# A nanobody against a DUF2218 domain

The target is a DUF2218 domain-containing protein from Alphaproteobacteria. Its binding site combines two helical stretches with neighbouring loops and mixes nonpolar and charged side chains. The binder is a nanobody with three variable loops, CDR1 to CDR3, and both chains are numbered sequentially. All structures and binding outcomes here come from computer prediction rather than measurement.

Target sequence: MPASVARVAMEQPRRYLGQLCRHFAHRLPVTLAETSGSIAFPAGTCALAAEGDVLALRIEAADPAALPGLEDVVARHLLRFAFRDPPEVSWAREAG

Starting nanobody: EVQLVESGGGLVQAGGSLRLSCVASGIDTDIDNLAWYRQPPGNERDWVATISRTRINYADSVKGRFTVSRDNAKNTLYLQMNSLEPEDTATYYCWDYDRLIWGQGTLVTVSS

Folding the sequences together gives this model.
Amino acid sequence: MPASVARVAMEQPRRYLGQLCRHFAHRLPVTLAETSGSIAFPAGTCALAAEGDVLALRIEAADPAALPGLEDVVARHLLRFAFRDPPEVSWAREAG
Amino acid sequence: EVQLVESGGGLVQAGGSLRLSCVASGIDTDIDNLAWYRQPPGNERDWVATISRTRINYADSVKGRFTVSRDNAKNTLYLQMNSLEPEDTATYYCWDYDRLIWGQGTLVTVSS
């Protein structure tokens, strides 16, 4: 499966993981656990994991051309929530 | 309250062209992350194209035939569809990734 990953260094990755998942749960299928979660977008899925001081993000889509839009959506929401200390988000593609 | 309204669908012969519009109302900021999806009769909704601030991406099945554009002054997303094939027959939906809303859809029927 084509995938895009980001390892986001930030304080409180659990907090923002929860905030992202709860935000999208209004309209999308979401799973949420203490240190992990997933969001099912129409074009793909985003898996989230809080690992120490890192929020690990993994977006998968059957069509790799859908990855940039999903990257932009996830990053944009994270940056809005972390507005006081916005992290850097850099995406790297994995061969599917 | 934000609403997306698609228009421009209709019946067209294979090889023809149509231009779809998706008008966003109730917007207090720019429309940044929008997408076109389509649902063929009896099938699931498939991704067609996405436009963000910096990038436009297309499904392989429509590359070279479909073009997305945006007019921020009118809060409108367009889908120009050329060289239409019967397999393009579907209800076309606009999707806003930021506000998590769908439009009502506009039907495109391509006859052979």

Substitutions are always in the binder, and each mutant is compared with the parent sequence, the best design so far.

## CDR1 and CDR2 along the Asp72 helix

N33L replaces a CDR1 asparagine that rests against the target's Val73. Predicted affinity increases greatly, and this mutant becomes the parent sequence. Leu33 touches both Val73 and Asp72 of the target, and a nonpolar side chain probably suits the valine better than an amide does.

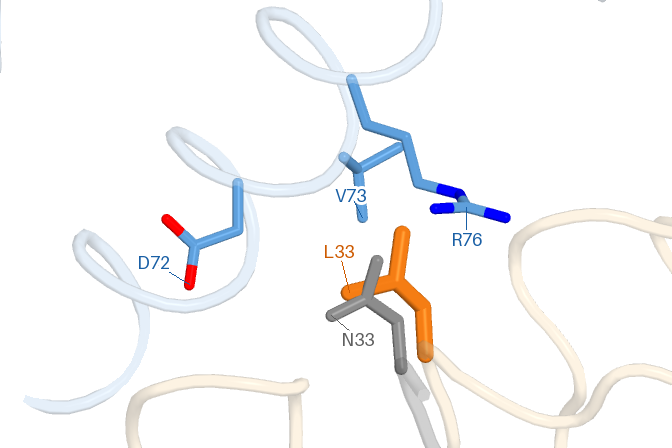
N33L beside Asp72, Val73 and Arg76, with the old side chain gray, the new one orange and target residues blue. These views use one predicted model apiece and draw its polar contacts as dashes; the description keeps to bonds found in a majority of the models.

In CDR2, S52G removes a serine that hydrogen-bonds to the target's Asp72. The modelled interaction gets much weaker. Gly52 makes no lasting contact, and the binder's Arg55 loses its salt bridge to the target's Glu71, suggesting that the serine's bond also helps position the loop.

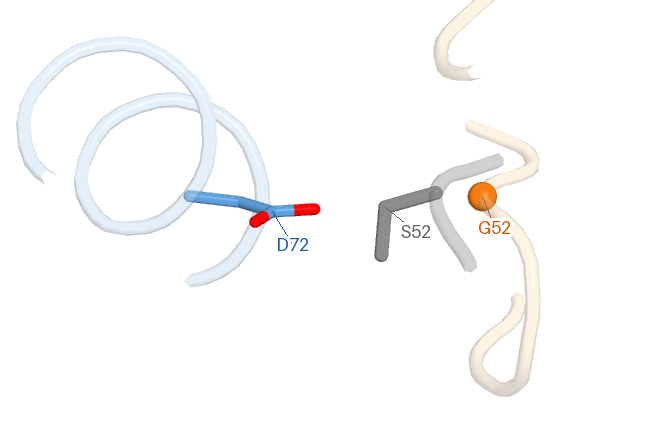
S52G near the target's Asp72.

D32Q neutralizes a CDR1 aspartate that forms a salt bridge with the target's Arg76. The substitution is predicted to be harmless but no help, so Asp32 stays. Gln32 still lies against Arg76 without the salt bridge, which therefore seems dispensable.

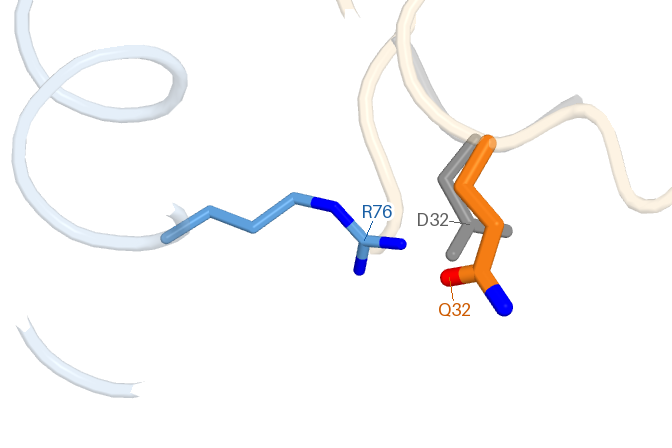
D32Q near the target's Arg76.

The next mutant combines L33R, at the leucine touching the target's Asp72 and Val73, with Y58F, at a CDR2 tyrosine that only grazes its Ala65. It is a far poorer predicted binder, and no reliable docking arrangement emerges. Placing a charge against Val73 may be costly, but the two effects cannot be separated.

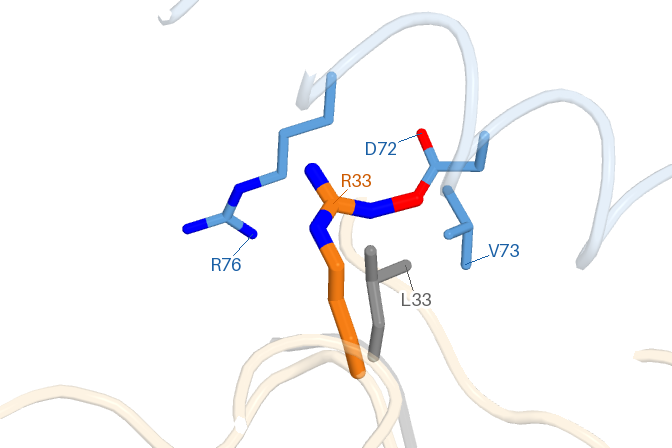
L33R with the target's Asp72, Val73 and Arg76.

## CDR3 and the nonpolar surface

Y97S shrinks a CDR3 tyrosine that contacts the target's Phe41, Leu70 and Val73. The modelled interaction gets stronger, and Ser97 joins the parent sequence. Of those partners, the serine keeps only Val73. Contacts alone do not explain the gain, although the ring may have been a tight fit.

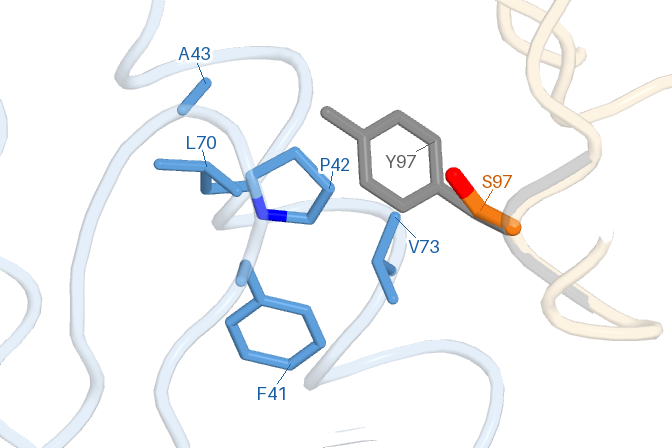
Y97S among the target's Phe41, Pro42, Ala43, Leu70 and Val73.

W95M and L100Y together alter two CDR3 residues: Trp95 lies against the target's Leu28 and Pro42, and Leu100 against its Phe24 and Arg27. The pair is predicted to destabilize the complex severely, leaving the binder's placement uncertain. Either a lost tryptophan surface or an ill-fitting tyrosine could be responsible.

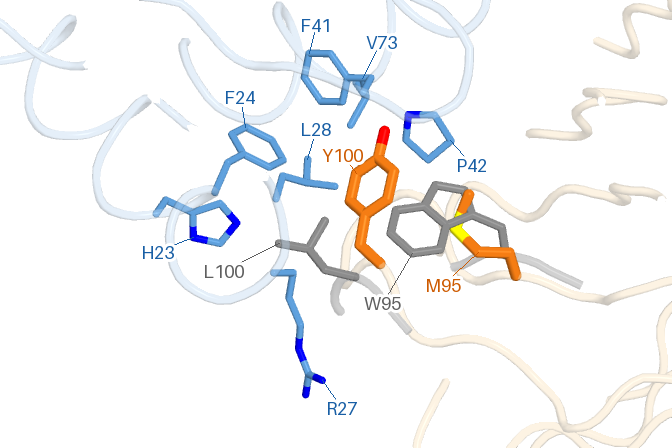
W95M and L100Y near the target's Phe24, Arg27, Leu28 and Pro42.

L100P puts proline in place of that same leucine beside the target's Phe24 and Arg27. Predicted affinity decreases sharply, and no dependable binding geometry is found. Proline has less reach and restricts the backbone, so it probably cannot reproduce the leucine's fit.

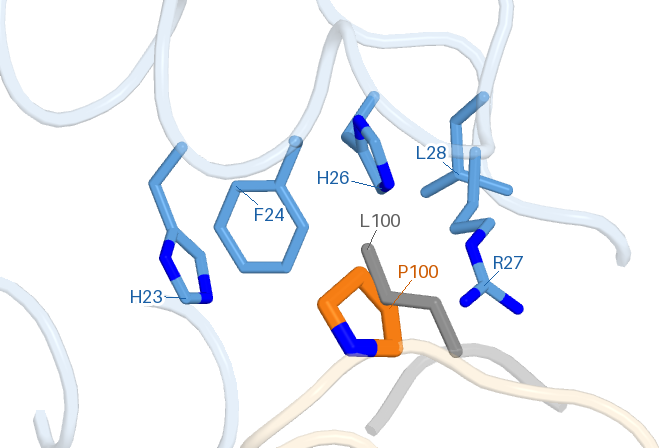
L100P near the target's Phe24, Arg27 and Leu28.

## Side chains facing Asp72 and Val73

S52M exchanges the hydroxyl bonded to the target's Asp72 for a long nonpolar chain. This mutant is a poorer predicted binder. Met52 reaches the target's Pro68, Gly69 and Asp72, but the hydrogen bond is gone, and the binder's Arg55 loses its salt bridges to Glu71 and Asp72. Extra contact apparently does not repay those polar losses.

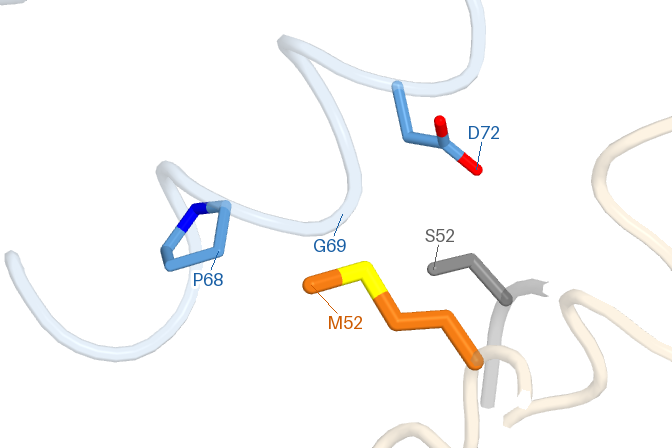
S52M with the target's Pro68, Gly69 and Asp72.

D30N changes a CDR1 residue with no regular target partner, while S97L enlarges the serine touching the target's Val73. Together they are predicted to be harmful. Asn30 remains out of contact and Leu97 still meets Val73, but the binder's Leu33 loses a contact with the target's Arg76. Crowding at position 97 would agree with the tyrosine result, though D30N may contribute.

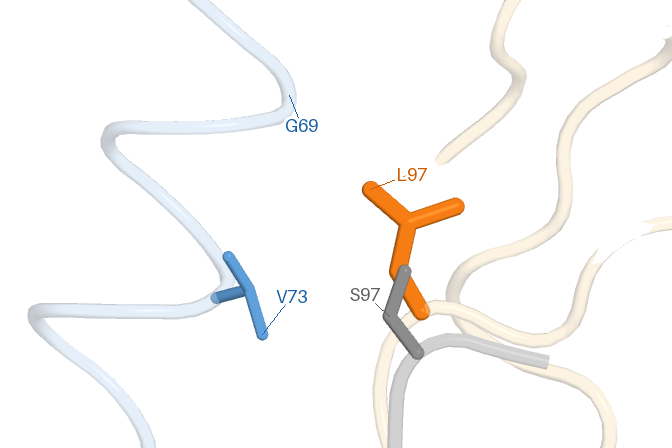
S97L beside the target's Gly69 and Val73.

S52N offers the target's Asp72 an amide in place of the serine hydroxyl. Predicted affinity is essentially unchanged, and the parent sequence keeps Ser52. Asn52 preserves the hydrogen bond, which likely explains the tolerance even though the binder's Arg55 loses its hold on the target's Pro68.

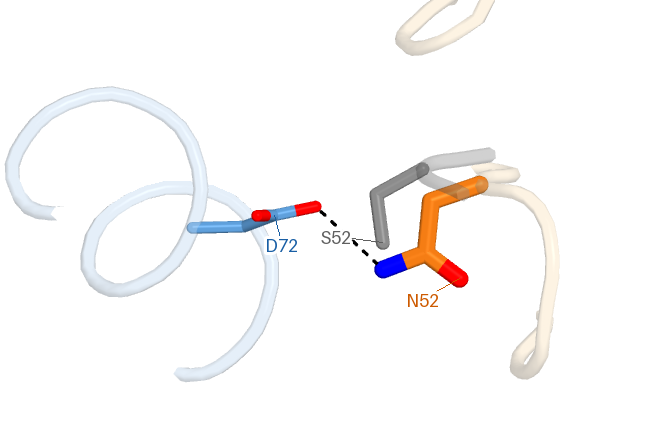
S52N near the target's Asp72.

## The Phe24 patch and the CDR2 contacts

L100Y, now on its own, replaces the leucine lying against the target's Phe24 and Arg27. The modelled interaction becomes far weaker, with no trustworthy arrangement of the complex. This substitution alone could thus account for the earlier double mutant's result, leaving the effect of W95M unknown. Since proline also fares badly, the patch seems selective for leucine's size and shape.

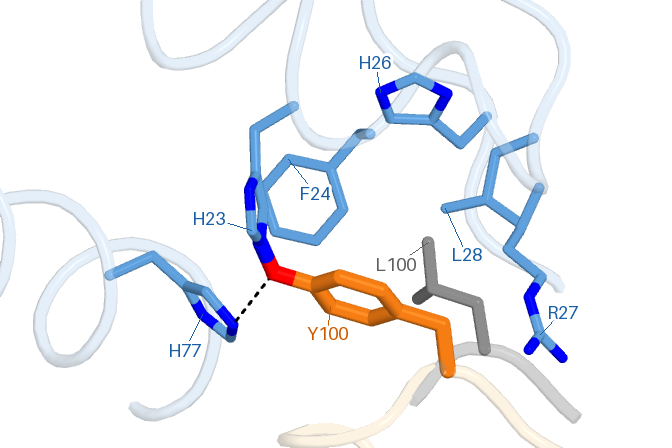
L100Y near the target's Phe24, Arg27, Leu28 and His77.

With S52F, an aromatic ring replaces the serine bonded to the target's Asp72. The change is predicted to destabilize the complex greatly. Phe52 touches the target's Asp72 and Arg76 but donates no hydrogen bond, and the binder's Arg55 loses its bonds to Pro68 and Glu71. The ring probably covers the carboxylate without satisfying it.

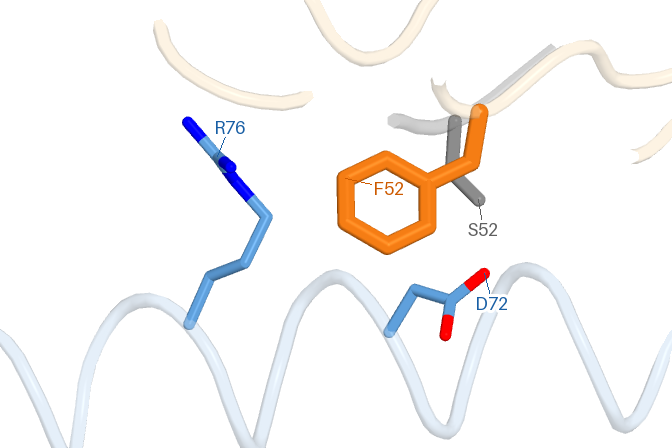
S52F with the target's Asp72 and Arg76.

N57V alters a CDR2 asparagine that leans on the target's Pro68. The result is a much poorer predicted binder. Val57 still touches Pro68, but the framework's Tyr37 loses its hydrogen bond to the backbone of the target's Ala43, and the binder's Trp95 leaves the target's Leu28. The branched side chain may shift how the whole nanobody sits.

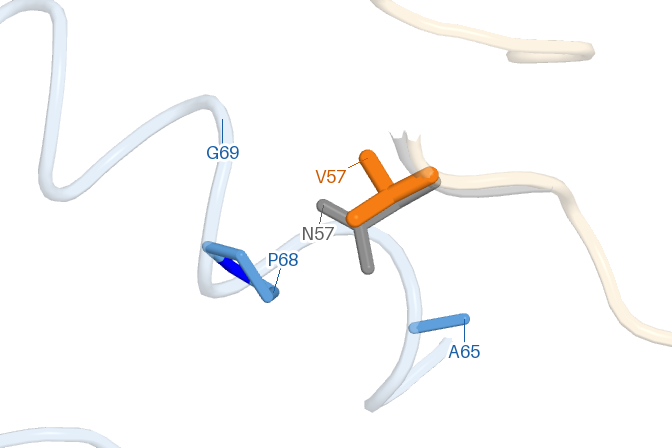
N57V beside the target's Ala65, Pro68 and Gly69.

S52A deletes just the hydroxyl that bonds to the target's Asp72. Predicted affinity decreases steeply. Ala52 scarcely reaches the aspartate, and the binder's Arg55 again loses the target's Glu71. Because alanine is close to serine in size, this points to the hydrogen bond as the main requirement.

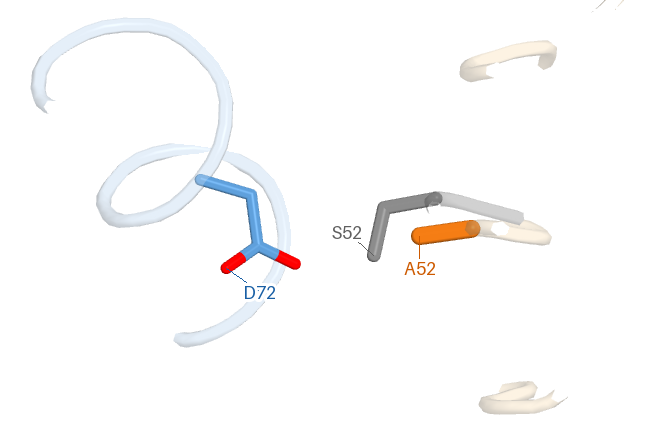
S52A near the target's Asp72.

## The CDR2 tip and the end of CDR1

R53I and T54I change adjacent CDR2 residues: Arg53 sits near the target's similarly charged Arg76, while Thr54 has no consistent partner. The pair is predicted to stabilize the complex, and both enter the parent sequence. Ile53 only brushes Arg76, and Ile54 settles against the target's Asp72. Reduced repulsion, added contact or both may be at work.

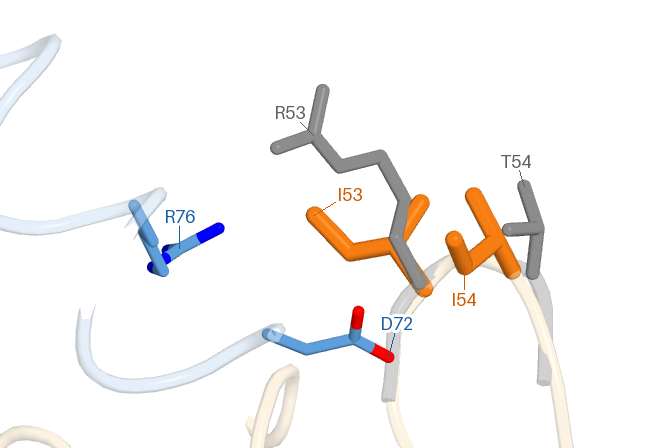
R53I and T54I with the target's Asp72 and Arg76.

L34M replaces a CDR1 leucine that makes no sustained contact with the target. It is predicted to be helpful and is kept. Met34 also stays clear of the target, so any benefit is presumably indirect, perhaps through the nanobody's internal packing.

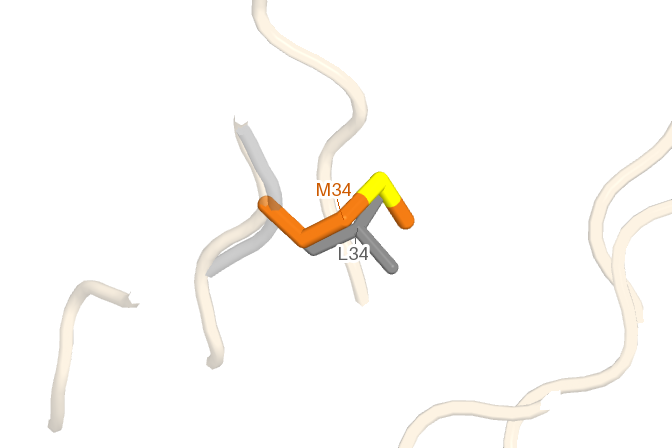
Close-up of L34M, with no target residue near enough to be drawn.

## The whole interface

The best design carries N33L, L34M, R53I, T54I and Y97S. It is a far better predicted binder than the starting nanobody, and its interface is modelled with confidence.

Final sequence: EVQLVESGGGLVQAGGSLRLSCVASGIDTDIDLMAWYRQPPGNERDWVATISIIRINYADSVKGRFTVSRDNAKNTLYLQMNSLEPEDTATYYCWDSDRLIWGQGTLVTVSS

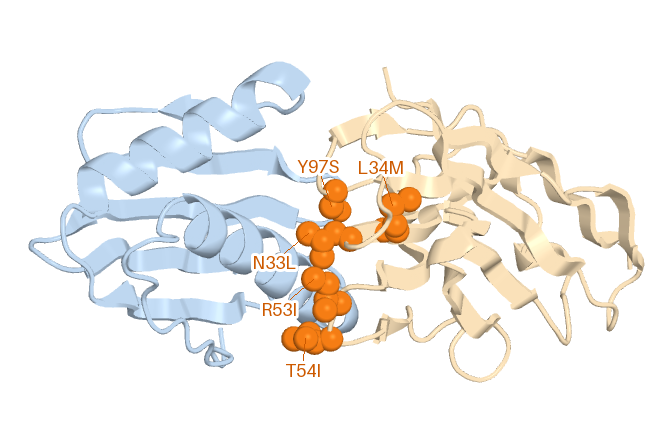
The final complex, with the target pale blue, the binder pale orange and side chains that differ from the start as orange spheres.

Along the target's Asp72 helix, the predictions favor a small hydrogen-bond donor, serine or asparagine, at binder position 52. Facing the target's Val73, they favor leucine at 33 and a small residue such as serine at 97. Leu100 suits the target's Phe24 and Arg27, and Asn57 is preferred to valine beside its Pro68. The isoleucine pair at 53 and 54 and methionine at 34 are also favored.

Other modelled contacts were never tested by a single substitution. The binder's Arg55 pairs with the target's Glu71 and Asp72, and its Asp98 with Arg76 and Arg80. Its Tyr37, Trp47, Trp95 and Trp102 cover the surface around the target's Pro42 and Ala43.

The predictions argue against glycine or nonpolar side chains at 52, and against proline or tyrosine at 100. Less certainly, they disfavor arginine at 33 and bulk at 97. On this target, a well-placed polar bond and a good fit appear to matter more than touching additional residues.